The target is a cytochrome c domain-containing protein from Acetobacter.

Target sequence: MKFKTLVLCSALTAAATFQAHAARAADGAALYGANCGICHQADGMGVPGQFPTLKGRIGKIAGSPEGKTYVEHVVLNGLTGSITAGGASYAGYMPTFSSQSDDDLAAILTYVASLGGTGATPTFTAAEIKAARATPVAAPALVDERKALDAKHPLP

Starting minibinder: SPRAKVEAAMKVLRLMYNDFQKADPEIRKMIRKQMERLYKFVMRMLREAKKRSKDKEEVERLMEQLRELYEELMRKPAKQ

Computed backbone of the complex, before any changes:
């Protein structure tokens, strides 16, 4: 009884942990399609003049701690103001996605950072998303954060 | 699929509308313009998909569903 009960509890715990991990790993691409792909397109190429390219860009931006924080702030707080991305100018409104869970946003951003990347690309964690929520930045102020980031780590 | 695209578009339009309700007046104009651009972009994609679809009636129902939501959201004023 006692030994068999401990073995059962251990097996159930291990199985639950494995299921949760596998489910989270598969969700990034699906969550991207449901939340981002209608604008940024399935391949992350965006639409010139309308929706910026993410493929090959977000992984580079997120290559520094400041870049990761910026990307987290953009998805959490939205973006307003004119920006230049890949040499093209955009009107600079993206909606707030803060209603998504920290786990879901981490999965989305990890997936987006992998688009067009070679080798190991940046990952995002729920803890990092939680920390970014605790330091909110108004969407107009994100233009200034982007400018400061670009001065230190030129954006692609 | 057309159904997945409409579901995603409707979700994003609702997020934009939530931002619209909280925004200052000049930002509200920006949000409304982006809602219109997204709506027109998706409707264009759906019209192209309809030409090639084996179930044109399903695509037409999806277009009507998106149109009804868009018109409802554009009619509602921002909360003070």
């Amino acid at each position: 009884m006692k030994f068999k009960t401990l073995v059962l509890c251990s097996a159930l715990t291990a199985a639950a942990t494995f299921q949760a991990h596998a489910a989270r790993a598969a969700d990034g691409a699906a969550l991207y399609g449901a939340n981002c792909g209608i604008c940024h397109q399935a391949d992350g190429m965006g639409v010139p003049g309308q929706f910026p390219t993410l493929k090959g860009r977000i992984g580079k931006i997120a290559g520094s701690p400041e870049g990761k924080t910026y990307v987290e702030h953009v998805v959490l707080n939205g973006l307003t103001g004119s920006i230049t991305a890949g040499g093209a100018s955009y009107a600079g409104y993206m909606p707030t996605f803060s209603s998504q869970s920290d786990d879901d946003l981490a999965a989305i951003l990890t997936y987006v950072a992998s688009l067009g990347g070679t080798g190991a690309t940046p990952t995002f964690t729920a803890a990092e998303i939680k920390a970014a929520r605790a330091t909110p930045v108004a969407a107009p102020a994100l233009v200034d954060e982007r400018k400061a980031l670009d001065a230190k780590h030129p954006l692609p | 699929s057309p159904r997945a695209k409409v579901e995603a578009a409707m979700k994003v339009l609702r997020l934009m509308y939530n931002d619209f309700q909280k925004a200052d007046p000049e930002i509200r104009k920006m949000i409304r313009k982006q809602m219109e651009r997204l709506y027109k972009f998706v409707m264009r994609m759906l019209r192209e998909a309809k030409k090639r679809s084996k179930d044109k009636e399903e695509v037409e129902r999806l277009m009507e569903q998106l149109r009804e939501l868009y018109e409802e959201l554009m009619r509602k004023p921002a909360k003070q």

Every structure and binding outcome described here was computed, and none was measured.

The first variant combined Lys11→Ala, Ile31→Thr and Leu38→Tyr in the binder. Lys11 had hydrogen-bonded to the target's Asn35, Ile31 had rested against its Tyr93, and Leu38 against its Ile38 and Cys39. Predicted affinity fell sharply. The variant could not be placed reliably on the target, so its contacts offered no explanation.

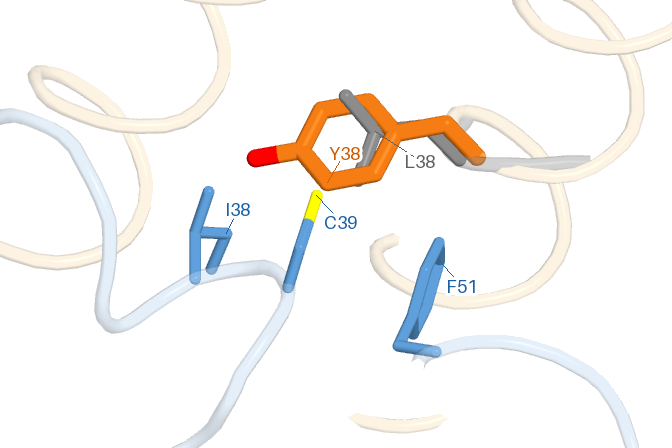
Leu38→Tyr overlaid on the starting pose, with the old side chain gray, the new one orange, and target Ile38, Cys39 and Phe51 blue. In every panel, a dashed line is a polar contact in that particular model; a bond that most other predictions lack is treated as absent in the text.

Ala8→Arg and Val12→Leu were tried on the starting design's first helix, where Ala8 lay against target Ala34 and Ile38, and Val12 grazed target Asn35, Ile38 and Pro95. Predicted affinity decreased. Leu12 reached target Ile38 and Phe97, but Arg8 traded Ile38 for Gly33, and the binder's Leu38 lost target Cys39. The extra bulk may have disturbed a close fit.

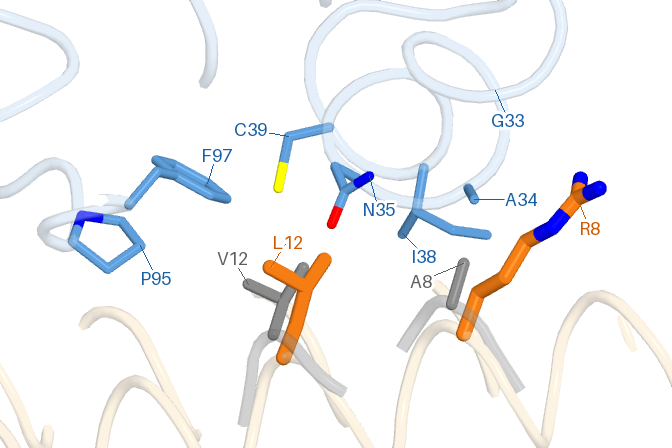
Ala8→Arg and Val12→Leu near target Ala34, Ile38 and Phe97.

Met16→Phe changed a residue lying against target Tyr93 and Pro95, while Glu58→Arg changed one on the third helix with no lasting target contact. The pair was predicted to improve binding, and became the best design so far. Phe16 kept the same partners, and the binder's Leu15 gained target Pro95, Ile27 gained target Tyr93, and Arg37 hydrogen-bonded to the target's Ala91 backbone. An aromatic ring plausibly suits tyrosine and proline neighbors, though Arg58, still without steady contacts, may have contributed.

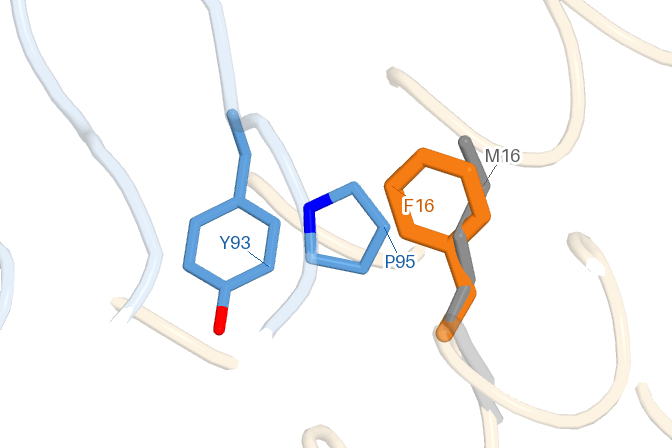
Met16→Phe beside target Tyr93 and Pro95.

On that background came Arg37→Gln, Phe41→Gln and Met45→Trp, all in the second helix. Arg37 had made the bond to target Ala91, Phe41 had covered target Gln41, Val47 and Phe51, and Met45 had brushed target Ile38. Predicted affinity was lower. The binder's new Gln41 hydrogen-bonded to target Gln50, but Gln37 only skimmed that residue and Trp45 found no regular partner. The new bond probably did not repay the lost backbone bond and hydrophobic cover.

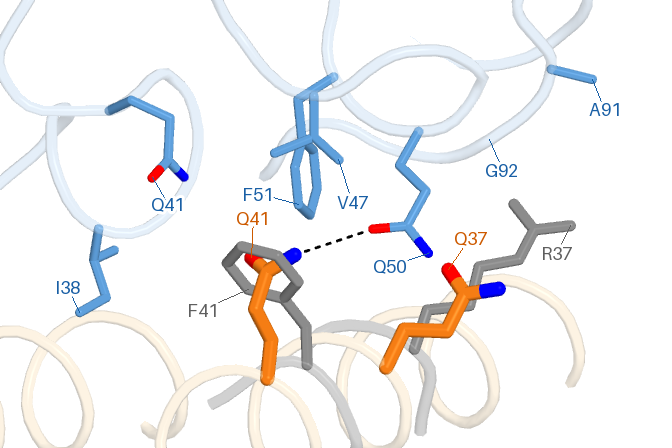
Arg37→Gln and Phe41→Gln near target Val47, Gln50, Phe51 and Ala91.

Ile31→His and Leu38→Phe replaced aliphatic side chains touching target Tyr93 and target Ile38 and Cys39, respectively. This was predicted to impair binding. Both rings kept those partners, while the binder's Ile27 lost Tyr93 and its Phe41 and Met45 gained contacts. The rings may have fitted less well, but the contacts did not settle why.

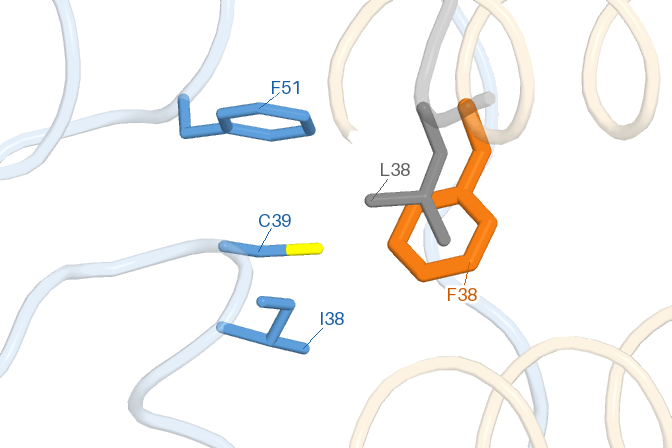
Leu38→Phe beside target Ile38, Cys39 and Phe51.

The next variant carried Lys11→His, Phe41→Leu and Met45→Gln. The old residues had, in turn, bonded to target Asn35, covered target Gln41, Val47 and Phe51, and brushed target Ile38. Predicted affinity rose, making this the best design so far, with all three substitutions carried forward. His11 kept the Asn35 bond, Leu41 retained only Phe51, and Gln45 hydrogen-bonded to the target's Gln41. The binder's Val12 also gained target Asn35, Met30 gained target Tyr93, and Gln34 bonded to the target's Gln50 backbone. A smaller residue at 41 and a polar one at 45 may have let the helix seat better, although no substitution was isolated.

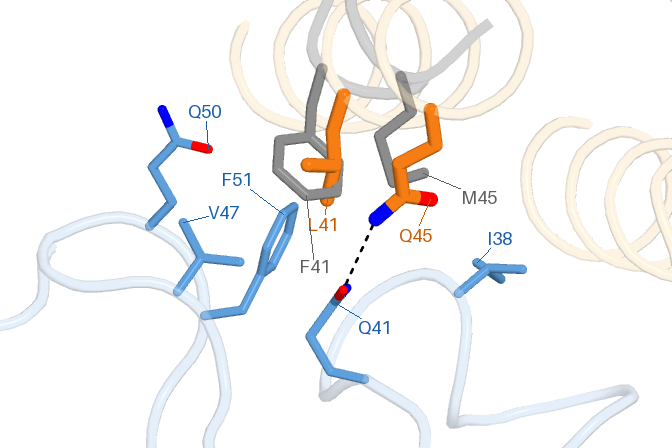
Phe41→Leu and Met45→Gln near target Gln41, Val47 and Phe51.

Ala9→Val, Leu41→Tyr and Val42→Ile enlarged the leucine against target Phe51 and two residues at the fringe of target Ile38. Predicted affinity fell. Val9 and Ile42 now met Ile38 fully, and Tyr41 bonded to target Gln41 while touching Val47 and Phe51. However, the binder's Met30 left target Gly92 and Tyr93, and its Gln34 lost the Gln50 bond, suggesting that local bulk displaced the helix farther along.

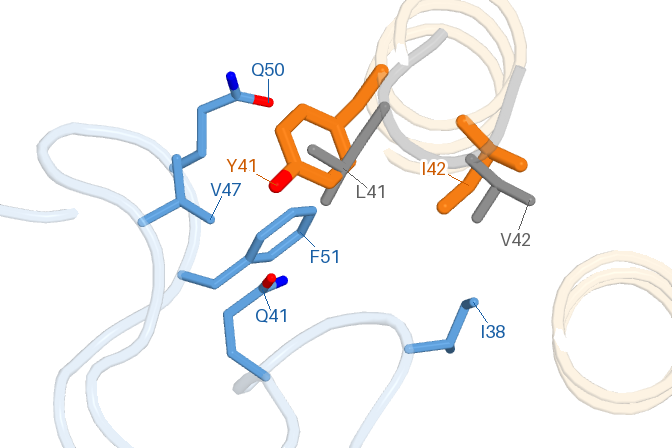
Leu41→Tyr and Val42→Ile near target Ile38, Gln41 and Phe51.

Val12→Ala and Leu15→Lys altered residues that sat against target Asn35 and Ile38, and target Pro95 and Phe97, respectively. The result was a decrease in predicted affinity. Ala12 hardly reached Ile38. Lys15 kept its partners and bonded to the target's Thr96 backbone, but the binder's Asp19 lost its bond there, and His11 its bond to Asn35. Both reduced packing and a charge on a hydrophobic patch could have been costly.

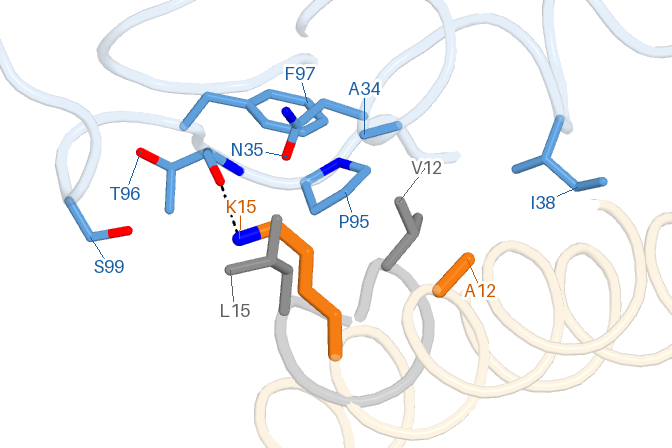
Val12→Ala and Leu15→Lys near target Ile38, Pro95, Thr96 and Phe97.

Leu15→Val, Asp19→Asn and Leu38→Phe were tested together. The leucines had touched target Pro95 and Phe97, and target Ile38 and Cys39, while Asp19 had hydrogen-bonded to target Tyr93 and to Thr96's side chain and backbone. Predicted affinity was much lower. Val15 and Phe38 kept their partners, but Asn19 lost the Thr96 side-chain bond, and the binder's Ala8 and Met30 lost contacts. An amide accepts hydrogen bonds less well than a carboxylate, which may explain part of the drop.

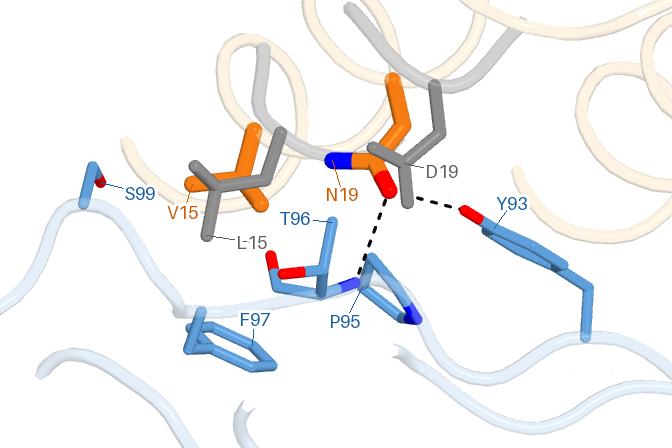
Leu15→Val and Asp19→Asn near target Tyr93, Thr96 and Phe97.

Ala8→Leu and Arg37→Asn replaced the alanine against target Ala34 and Ile38, and the arginine that ran past target Gln50 to the Ala91 backbone. They were predicted to impair binding severely. Asn37 touched target Gln50 and Phe51 but made no Ala91 bond. Leu8 kept its partners, yet the binder's His11 and Val12 lost target Asn35, and Val12 also lost Ile38. Both helices seemed to have loosened their hold.

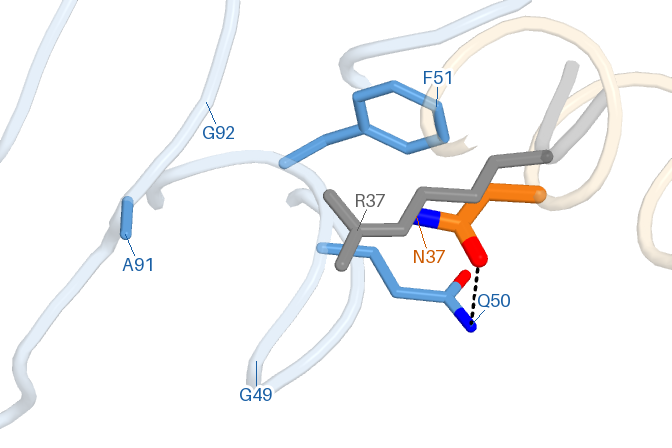
Arg37→Asn near target Gln50, Phe51 and Ala91.

Phe16→Tyr and Met30→Arg involved residues flanking target Tyr93, with Phe16 also touching target Pro95 and Met30 target Gly92. Predicted affinity was essentially unchanged, and neither substitution was kept. Tyr16 added a bond to the Tyr93 backbone as the binder's Gln34 lost one, and Arg30 exchanged its packing for a bond to target Thr80. Gains and losses apparently balanced.

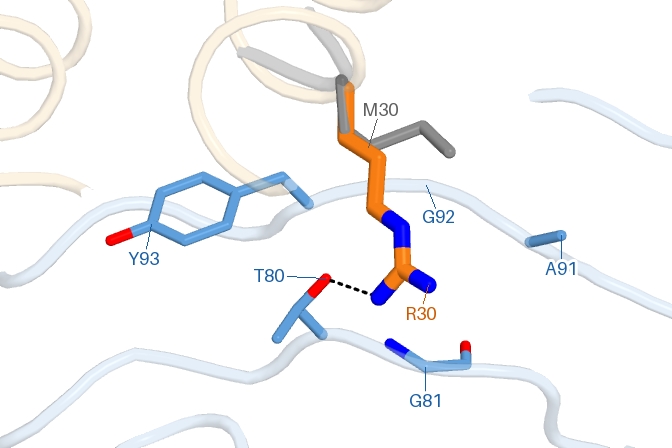
Met30→Arg near target Thr80, Gly92 and Tyr93.

With Arg37→His and Leu41→Arg, the positions in play were those engaging target Gln50 and Ala91, and target Phe51. Predicted affinity decreased. His37 only grazed Gln50, Arg41 met target Val47 instead of Phe51, and the binder's Met30 and Gln34 lost contacts. Histidine was probably too short to reach Ala91, and arginine a poor substitute on the hydrophobic Phe51.

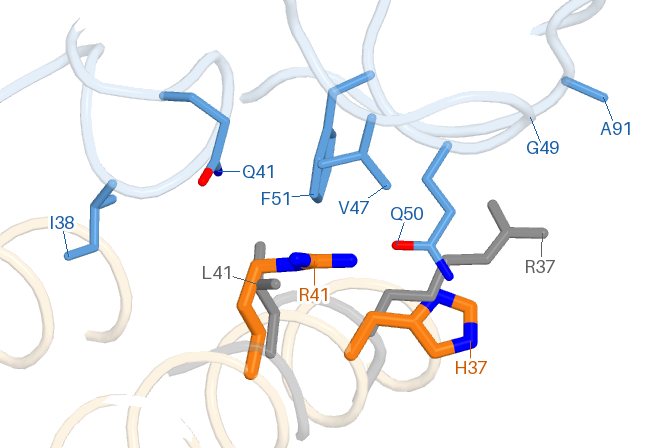
Arg37→His and Leu41→Arg near target Val47, Phe51 and Ala91.

Leu15→Phe and Val42→Pro changed the leucine on target Pro95 and Phe97 and the valine at the edge of target Ile38. Predicted affinity fell. Phe15 additionally reached target Gln100 and Pro42 met Ile38, but the binder's Ala8, Met30 and Gln34 all lost contacts. Proline lacks the backbone NH that a helix needs, so distortion was one possible cause.

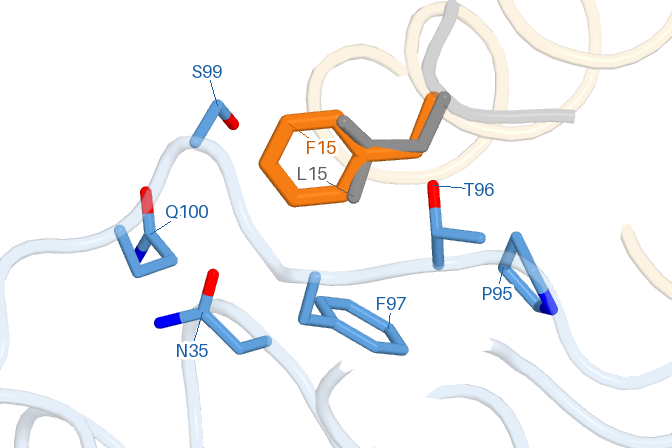
Leu15→Phe near target Pro95, Phe97 and Gln100.

Lys5→Glu accompanied Ala8→Leu, both at positions touching target Ile38, with Ala8 also on target Ala34. The variant had lower predicted affinity. Glu5 scarcely reached Ile38, and although Leu8 kept its partners, the binder's His11 and Val12 again lost target Asn35. That repeated loss suggested that leucine at 8 props the helix away from the target.

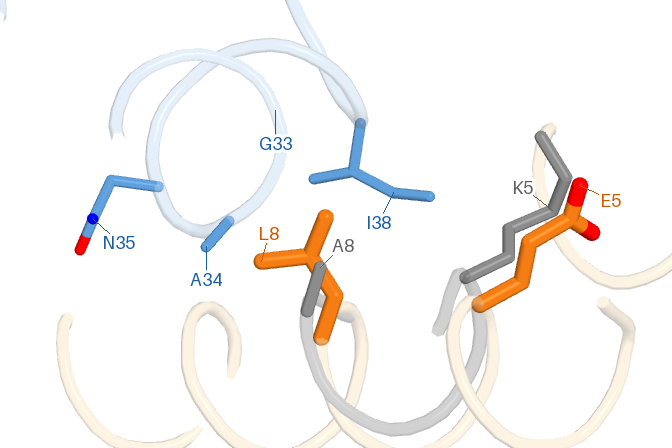
Lys5→Glu and Ala8→Leu near target Ala34, Asn35 and Ile38.

Ala9→Gly, Val12→Thr and Leu15→Phe ran along the first helix, where Ala9 had skimmed target Ile38, Val12 had met target Asn35 and Ile38, and Leu15 target Pro95 and Phe97. These were predicted to impair binding. Gly9 and Phe15 had the same neighbors, Thr12 kept only Ile38, and the binder's Ala8 and Met30 lost contacts. Glycine and threonine may have weakened the helix and its hydrophobic face.

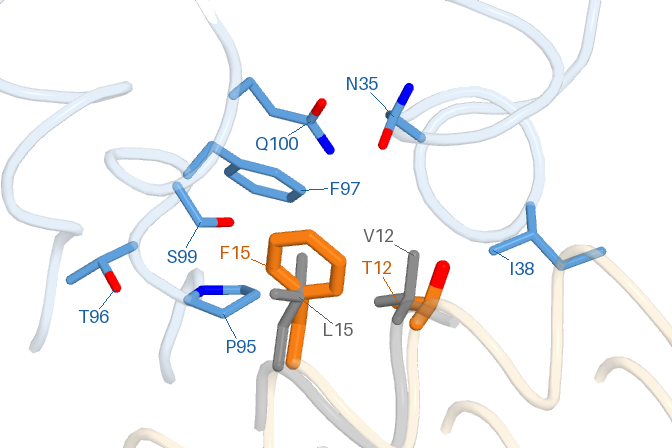
Val12→Thr and Leu15→Phe near target Asn35, Ile38 and Phe97.

Asp19→Met and Met30→Leu replaced the aspartate bonded to target Tyr93 and Thr96 and the methionine against target Gly92 and Tyr93. Predicted affinity decreased. Met19 touched Tyr93 and Thr96 without hydrogen bonding, and Leu30 made only glancing contacts. Nonpolar contact probably could not replace the carboxylate's bonds.

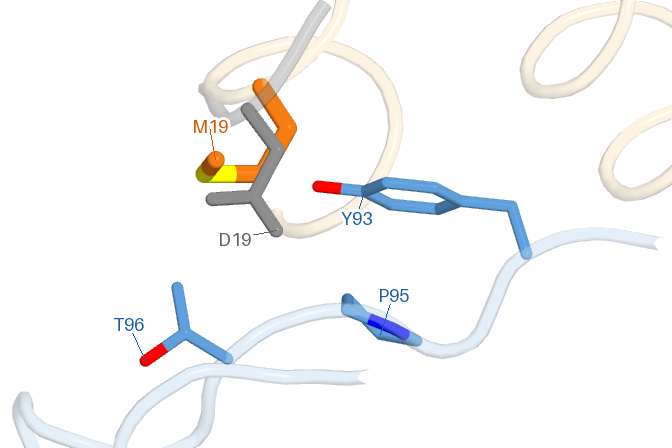
Asp19→Met beside target Tyr93, Pro95 and Thr96.

Arg37→Val, Val42→Ala and Gln45→Asp shortened residues that had, respectively, bonded to target Ala91, grazed target Ile38 and bonded to target Gln41. Predicted affinity was lower. Val37 touched target Gln50 and Phe51, Ala42 still grazed Ile38, and Asp45 had no persistent partner. Both hydrogen bonds were gone, likely for lack of reach.

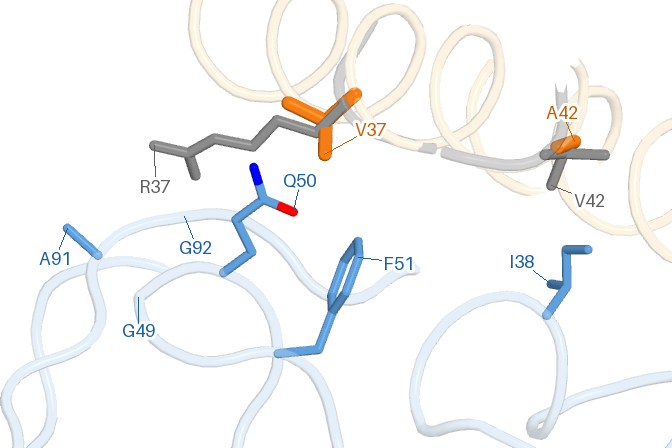
Arg37→Val and Val42→Ala near target Ile38, Gln50 and Ala91.

The best design overall therefore carried Lys11→His, Met16→Phe, Phe41→Leu, Met45→Gln and Glu58→Arg. Its interface was modelled with confidence, and its predicted affinity was far higher than the starting design's.

Final sequence: SPRAKVEAAMHVLRLFYNDFQKADPEIRKMIRKQMERLYKLVMRQLREAKKRSKDKERVERLMEQLRELYEELMRKPAKQ

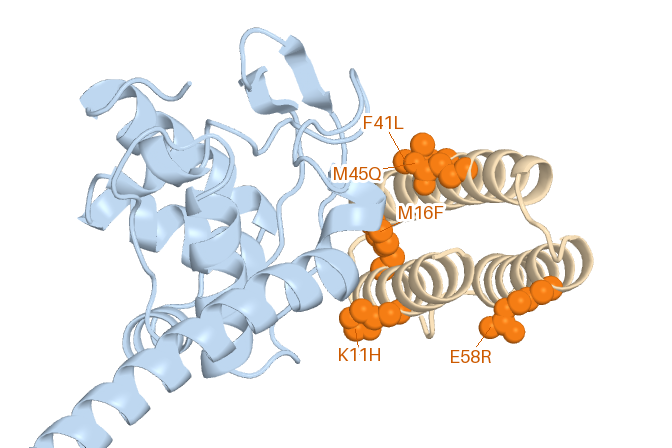
The final complex, with the target pale blue, the binder pale orange and the substituted side chains as orange spheres.

The predictions favored a binder whose first two helices covered the target's hydrophobic patches with closely fitted side chains. Around target Ile38, that meant a small Ala8, a compact Val12 and an aliphatic Leu38, with Lys5 alongside. Target Tyr93, Pro95 and Phe97 were served by the binder's Leu15, an aromatic residue at 16, and hydrophobic Ile27, Met30 and Ile31, while target Phe51 suited Leu41.

The favored polar contacts ran from the binder's Asp19 to target Tyr93 and Thr96, His11 to target Asn35, and Gln45 to target Gln41. Binder Gln34 and the long Arg37 secured the backbone of the target's loops and strand.

Although substitutions were always tested in combination, the predictions argued against bulk at binder position 8, rings at 38, replacing Leu15 or Asp19, shortening Arg37, and putting proline or glycine into the helices. Extra local contacts tended not to help when they came with losses elsewhere in the interface.